Substitutions in a minibinder against a DUF4314 domain-containing protein

The binder covered a surface of helices and adjoining loops in the C-terminal half of the target, a DUF4314 domain-containing protein from the Terrabacteria group. All structures and binding outcomes here came from computation, and none was measured.

Target sequence: MGKNNGLPNMASVEARRSRYAKGTRVELVSMSDPYTTLKPGDRGMVSFVDDTGTVFADWDNGSTLGAVYGEDEIRLLSKAEVIKEQCRKVASTGKSNMFDVNAVFKIALEMGYGELADFMMKNTKAYGALILTGELGDSDIIEL

Starting binder, 74 residues: SSIPRKFPPNIVMSKAERDKYLEADPELRAAYDELAAALEDPETSDERLRELIQKLLEAAVNGEYTGYWNMVIQ

The predicted pose of the binder on its target:
């Protein structure tokens, strides 16, 4: 993803800003700094992309370190991965059994988990499979 | 109506743990198997799937294993 030899050009930075919009879920793939507390697999939410192409995120472990263009690698979470995260967070509240579909939908809306709520409106089959097996892929999701 | 149930907070159980509960409760296992089969059948309607999910919920609520029957992979 990154450049080996220098700062990205303006078009590359603007493309990165479009790809990594504020509020987008990301996962760290690699970071060159050996002293960071971040590890591959850590997740966060994009805050902004600066003029050098560095993607700043609020990482779930509390870090706010930036992922430097060409040195560090991040990826976007897939739609299925976001839905699974939101589903697990609803489960962790203990407010409802996850087979109580109407209750889960209501809790998802209350928690601001729009991706899970939208998914549940049209994806009874994929939701059933998710709660039975823990598995969900992007190809299983029916959209508008 | 929403009556509080005994749900395990913050539990994401493994397939092996789920299978232990299914082995211990034949009624729960039967409801699980029926839903799993319906999920594999492309002709099963959404209405039927919702009915089978509700049946599984009722089996879990009536059994000793309420709250241990779902798993969400990280």
């Amino acid at each position: 993803m990154g450049k080996n030899n220098g700062l990205p050009n303006m078009a590359s930075v603007e493309a990165r800003r479009s790809r990594y919009a504020k509020g987008t879920r990301v996962e760290l793939v690699s970071m060159s700094d050996p002293y960071t507390t971040l590890k591959p697999g850590d997740r966060g939410m994009v805050s902004f992309v600066d003029d050098t192409g560095t993607v700043f995120a609020d990482w779930d472990n509390g870090s706010t370190l930036g992922a430097v263009y060409g040195e560090d690698e991040i990826r976007l979470l897939s739609k299925a991965e976001v839905i699974k995260e939101q589903c697990r967070k609803v489960a962790s509240t203990g407010k409802s059994n996850m087979f109580d579909v109407n209750a889960v939908f209501k809790i998802a809306l209350e928690m601001g988990y729009g991706e899970l709520a939208d998914f549940m409106m049209k994806n009874t089959k994929a939701y059933g499979a998710l709660i039975l097996t823990g598995e969900l892929g992007d190809s299983d999701i029916i959209e508008l | 109506s929403s009556i509080p149930r005994k749900f395990p907070p913050n539990i994401v159980m493994s397939k092996a743990e789920r299978d232990k509960y299914l082995e211990a409760d034949p009624e729960l296992r039967a409801a699980y198997d029926e839903l799993a089969a319906a999920l594999e059948d492309p002709e099963t309607s959404d209405e039927r799937l919702r009915e089978l999910i509700q049946k599984l919920l009722e089996a879990a609520v009536n059994g000793e294993y309420t709250g241990y029957w779902n798993m969400v992979i990280q």

In the starting model, binder helix 2 laid Y32, L35 and L39 against target L132. Helix 3 met target F99 through I53, L56 and L57, joined by binder loop residue W69. Near the binder's N-terminus, F7 rested on the target loop from G94 to N97, while R18 in helix 1 hydrogen-bonded to the backbone of target L132. Each round began from the best design so far.

In round 1, F7Y with L39Q was predicted to strongly disfavor complex formation. Binder F7 had covered target G94 to N97, and L39 had lain against target K125, G128, A129 and L132, with a backbone hydrogen bond to K125. The variant could not be placed reliably. Both substitutions added polar groups to nonpolar side chains, so either may have been responsible. Neither was kept.

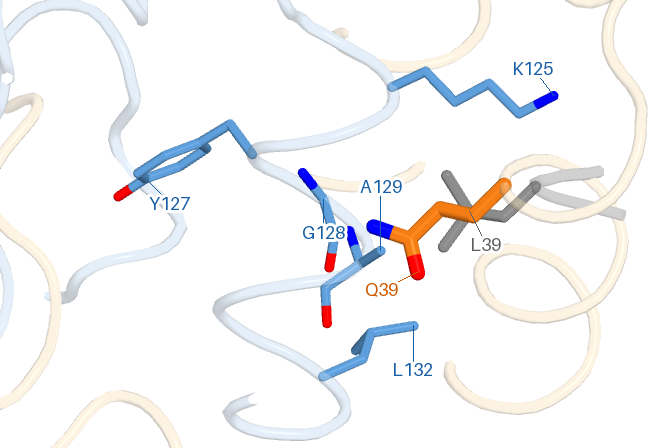
L39Q overlaid on the earlier pose, with the old side chain gray, the new one orange, and target K125, G128, A129 and L132 blue. Dashes in these pictures mark polar contacts in a single prediction; the description keeps to bonds found in a majority of the models.

With D46V and L56R in round 2, binding was likely to be far poorer than for the starting design. Binder D46 had only grazed target T124, whereas L56 had rested on target F99. No dependable pose emerged. A charged arginine beside that aromatic ring was a plausible cause, though the valine was not tested separately. The pair was dropped.

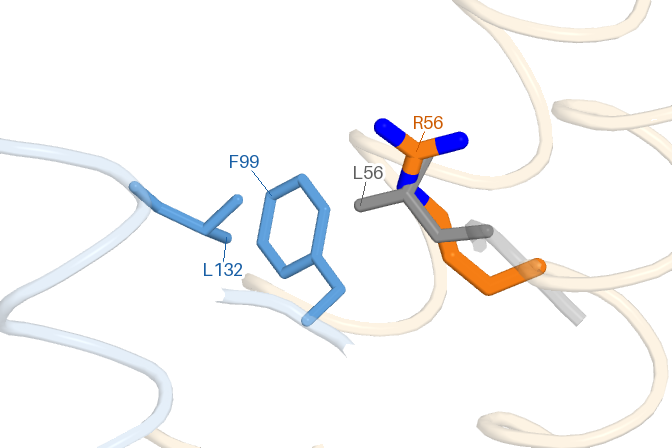
L56R overlaid on the earlier pose, beside target F99 and L132.

The round 3 mutant, N70Y with I73T, was classed as about neutral for predicted affinity. In the binder's C-terminal loop, N70 had brushed target A91, M98 and I131, and tyrosine brushed C87, R88, A91 and I131 instead. Binder T73 gained a faint contact with target T133, and N10 a hydrogen bond to the backbone of target S92. These changes apparently added little, and the starting design stayed.

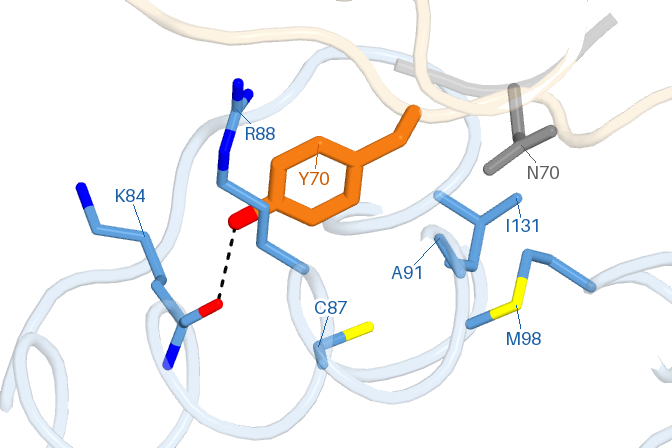
N70Y among target C87, R88, A91, M98 and I131.

Round 4 assessed P9S with L39D, and the modelled binder fell far short of the starting design. Binder P9 had held no lasting contact, while L39 had fitted against the target helix around G128 and A129. The variant's position was uncertain. Burying aspartate's charge is costly, which made L39D the likelier cause, although losing proline could also have loosened the loop. Both were discarded.

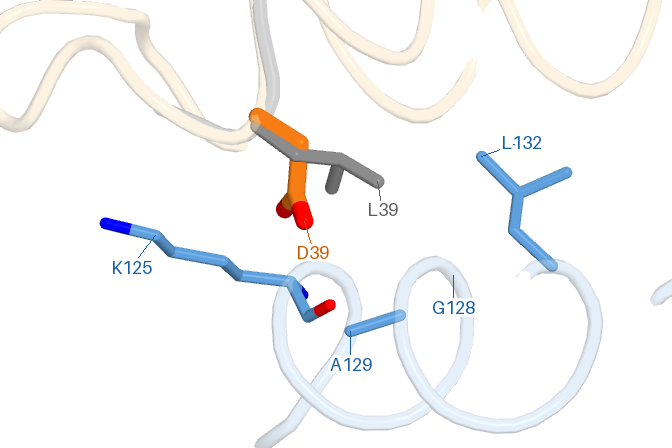
L39D overlaid on the earlier pose, facing target K125, G128, A129 and L132.

With F7L and M71V in round 5, the binder was expected to bind much worse. Binder F7 had spanned target G94 to N97, and M71 had lightly met target L130, I131 and T133. There was no trustworthy pose from which to read new contacts. Leucine may have lacked the flat face that suits a glycine-containing loop, but valine's share was unknown. The starting design remained.

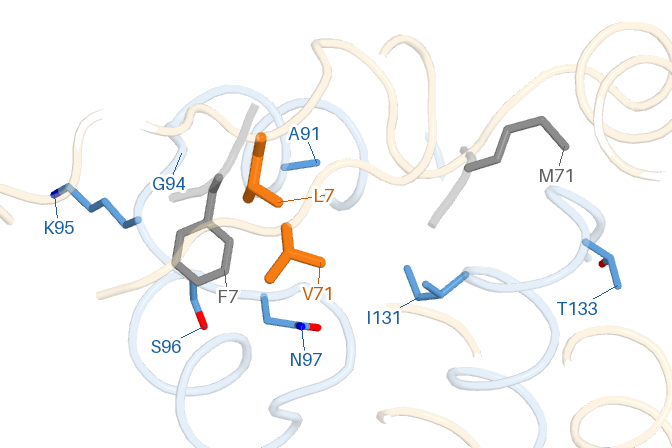
F7L and M71V with target G94 to N97, I131 and T133.

In round 6, L57G with M71L likely favored complex formation. Binder L57 had pressed against target N97, F99 and D100, and glycine there made a backbone hydrogen bond to N97. Position 71 stayed marginal, with leucine skimming target I131 and G134. Glycine usually destabilizes a helix, but removing the side chain may have let helix 3 settle more comfortably against the target loop. Both substitutions were carried forward.

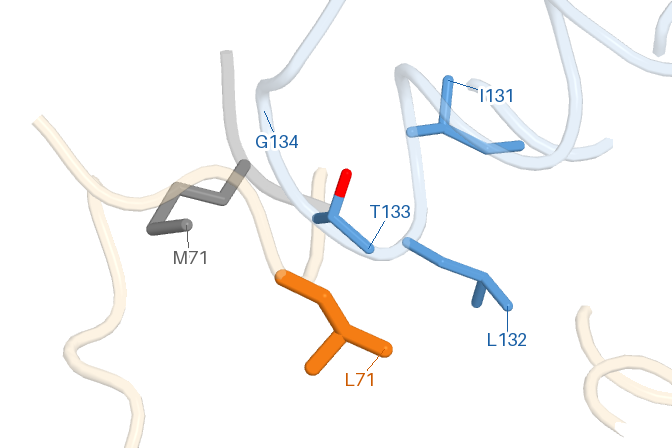
M71L beside target I131, L132, T133 and G134.

With Y32H and I53M added in round 7, binding was likely to be better. Binder H32 lay on target L132 as tyrosine had. M53 kept isoleucine's contacts with target F99 and V101 and reached Y127 in place of G128, perhaps because a flexible, unbranched chain fitted this hydrophobic patch more easily. Binder L39, L49 and W69 also gained contacts with target A129, T124 and N97, respectively. The substitutions could not be credited separately, and both joined the best design so far.

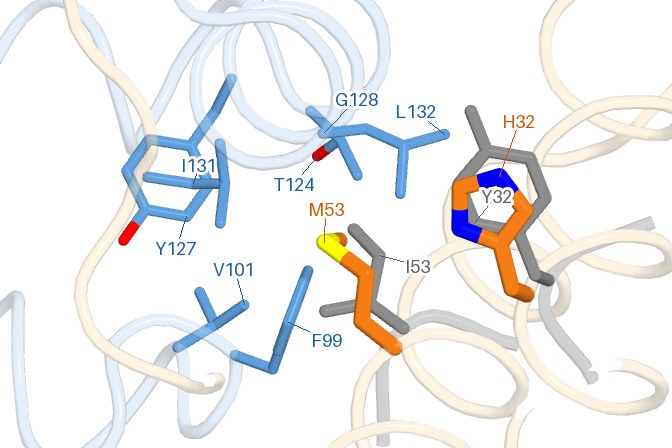
I53M and Y32H with target F99, V101, Y127 and L132.

The round 8 mutant, L39A with L56V, was classed as sharply reducing predicted affinity. Binder V56 still met target F99, but A39 lost leucine's snug fit and backbone hydrogen bond, retaining only slight contact with target K125 and L132. Binder Y68 also left target F99, while D41 gained a backbone hydrogen bond to target K125. The smaller side chains probably left the interface underfilled, and neither was retained.

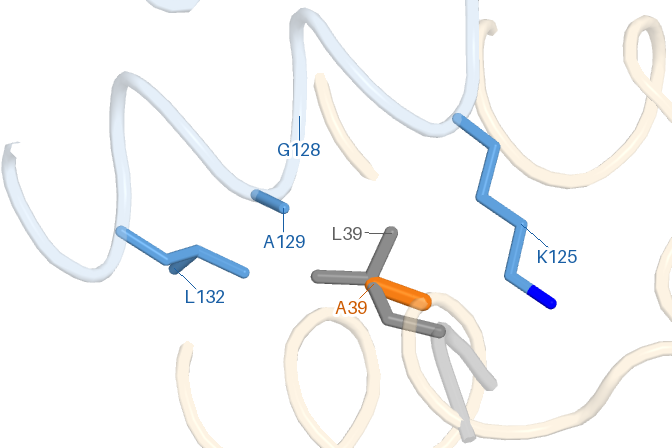
L39A opposite target K125, G128, A129 and L132.

Round 9 assessed L49E with V72L, and the binder was predicted to underperform the best design so far by a wide margin. Binder E49 formed a salt bridge with target K125 but gave up leucine's contact with T124, and binder L39 lost target A129. The light contacts of position 72 narrowed to target G134. The new ion pair may not have repaid the lost nonpolar packing. The variant was set aside.

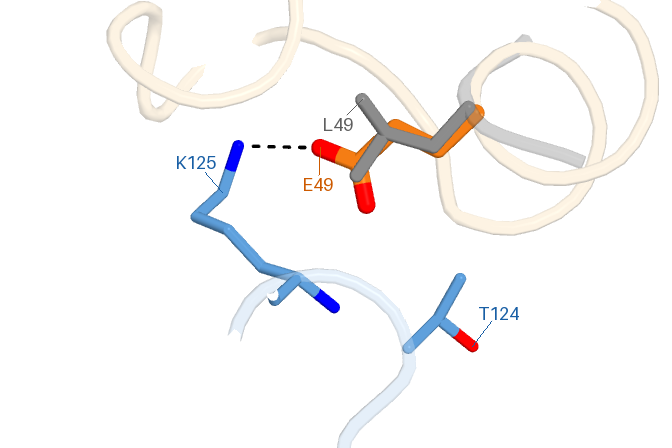
L49E next to target T124 and K125.

With H32Y and G57L in round 10, the binder was expected to bind far worse. Both restored starting residues. Binder Y32 still lay on target L132, and L57 pressed on target N97 and D100, where glycine had only skimmed N97 and F99. Elsewhere, binder F7 lost target G94 and binder I73 lost target R88. Bulk at position 57 may have shifted the binder, consistent with round 6, though tyrosine could have contributed. H32 and G57 stayed.

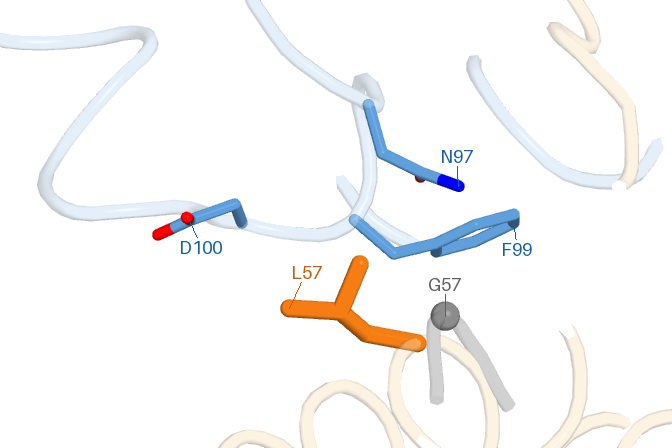
G57L against target N97, F99 and D100.

In round 11, F7H with D46Y likely disfavored complex formation. Binder H7 held none of phenylalanine's contacts with target G94, S96 and N97. Y46 scarcely reached target T124, which aspartate had rested on, and binder L49 and R50 lost their hold on T124 too, although D41 gained a backbone hydrogen bond to target K125. Either the smaller, more polar ring at 7 or the bulkier residue at 46 could have explained the decline. Neither was kept.

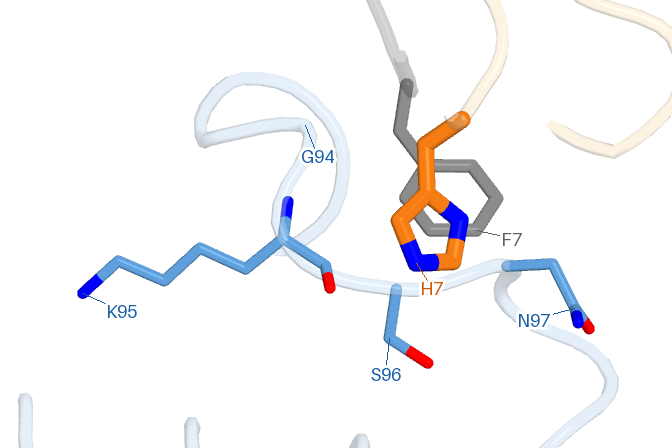
F7H by target G94, K95, S96 and N97.

With Q54E and L71M in round 12, binding was likely to be comparable. Binder position 54 remained at the fringe of target F99. M71 sat more fully on target I131 than leucine had, while binder F7 lost target G94. Restoring methionine at no apparent cost hinted that G57 had mattered more in round 6, though Q54E clouded that comparison. The best design so far was unchanged.

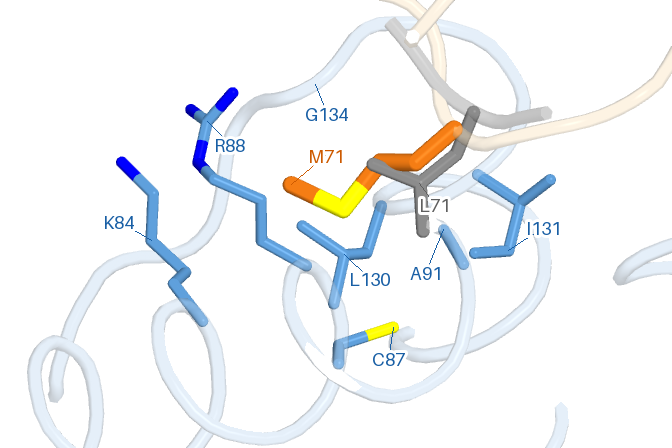
L71M among target C87, R88, L130, I131 and G134.

The round 13 mutant, I11P with Q74N, was classed as enhancing predicted affinity. Binder Q74 had only brushed target K84, G134 and E135, whereas N74 made a backbone hydrogen bond to K84 and a backbone-to-backbone one with G134. P11 just reached target A91, where isoleucine had made no lasting contact. Binder I3 also settled on target K95 and I107, and R5 on target G94. Proline may have stiffened the N-terminal loop, and the shorter asparagine may have let the other end tuck in. Both were carried forward.

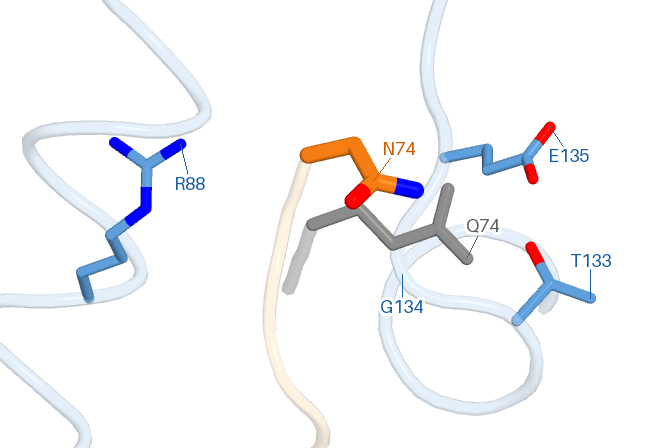
Q74N near target R88, T133, G134 and E135.

Round 14 assessed S2N with P9V, and the modelled binder underperformed the best design so far. Binder N2 lacked serine's hydrogen bond to target K95, and V9 lacked proline's light contacts with target S92 to G94. The contacts just gained by binder I3 and R5 also vanished, suggesting that the N-terminal segment had loosened. Both substitutions were dropped.

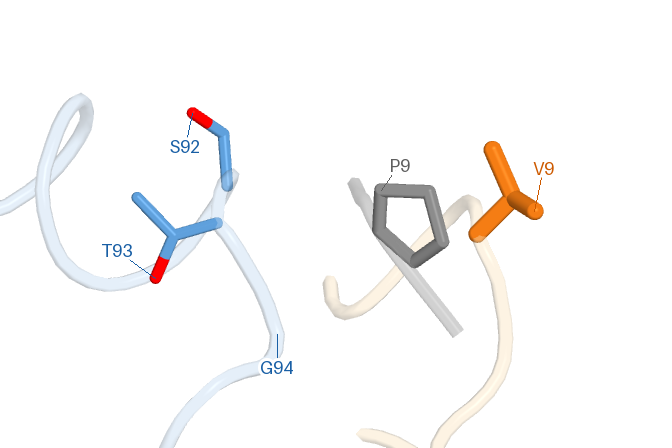
P9V beside target S92, T93 and G94.

With M53E and N70G in round 15, the binder was expected to bind much worse. Binder E53 kept target F99 but lost V101, Y127 and G128, and G70 traded target A91 for faint contacts with M98 and I131. Binder P11 gained target S92, and L71 gained target C87 and R88, while I3 and R5 came away. A charge in the hydrophobic patch was a probable cause, with added loop flexibility another possibility. Neither was retained.

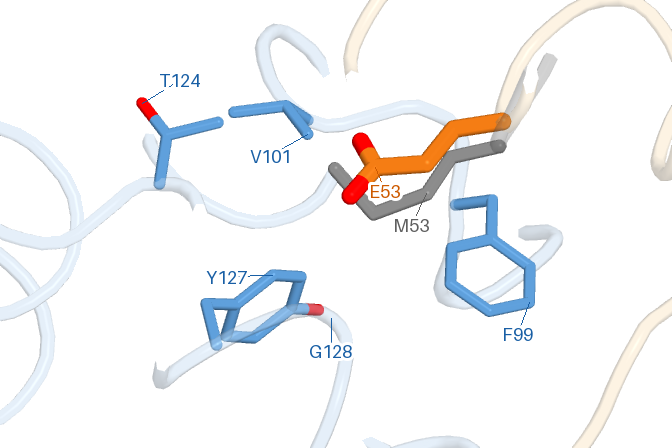
M53E facing target F99, V101, Y127 and G128.

In round 16, P9R with R18F was predicted to strongly disfavor complex formation. Binder R18 had lain on target L132 and hydrogen-bonded to the backbone of I131 and L132, near a helix end where exposed carbonyls suit arginine. Phenylalanine could donate no such bonds, and neither F18 nor R9 held a stable contact. Binder V12 gained target S92, but I3 and R5 again detached. Losing either the arginine or the proline may have mattered, and the pair was discarded.

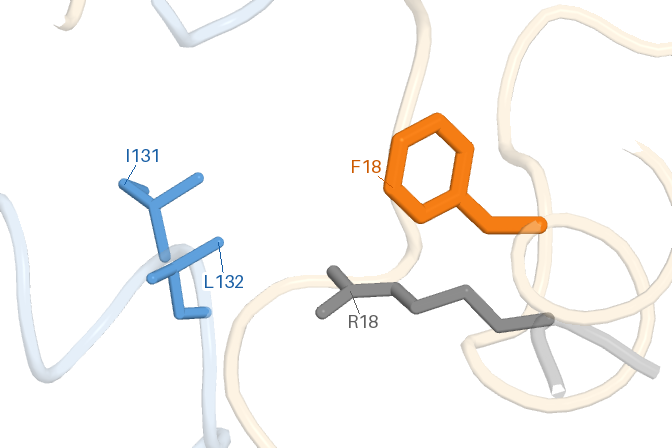
R18F beside target I131 and L132.

The best design overall came from round 13. It carried I11P, Y32H, I53M, L57G, M71L and Q74N, ranked far above the start in predicted binding, and had a confidently modelled interface.

Final binder: SSIPRKFPPNPVMSKAERDKYLEADPELRAAHDELAAALEDPETSDERLRELMQKLGEAAVNGEYTGYWNLVIN

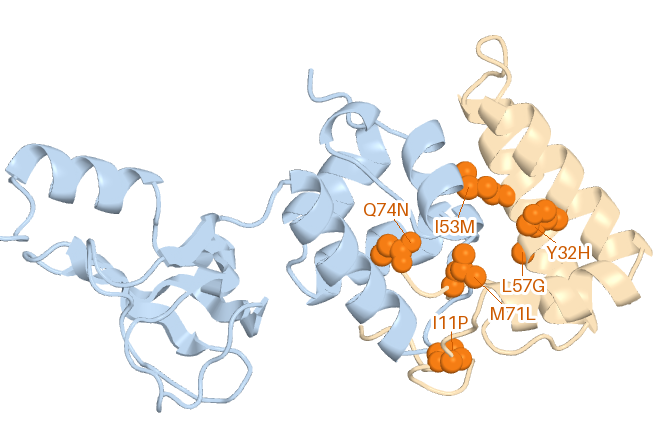
The whole final complex, with the target pale blue, the binder pale orange, and side chains that differ from the start as orange spheres.

The predictions favored a nonpolar binder core over target F99 and the helix from T124 to L132: leucines at 39, 49 and 56 and methionine at 53, supported by L35 and W69. Around it they favored glycine at 57 beside target N97, histidine at 32 on target L132, phenylalanine at 7 on the target's G94 loop, and arginine at 18 donating hydrogen bonds to the target backbone. Toward the binder's ends, the preferred combination was S2, prolines at 9 and 11, and N74, while positions 54, 71 and 73 appeared more tolerant.

Because substitutions came in pairs, each single-position preference remained an inference. The predictions argued against charged, polar or smaller replacements in the core, even where a salt bridge formed, and against bulk at 57 or the loss of binder F7, P9 or R18.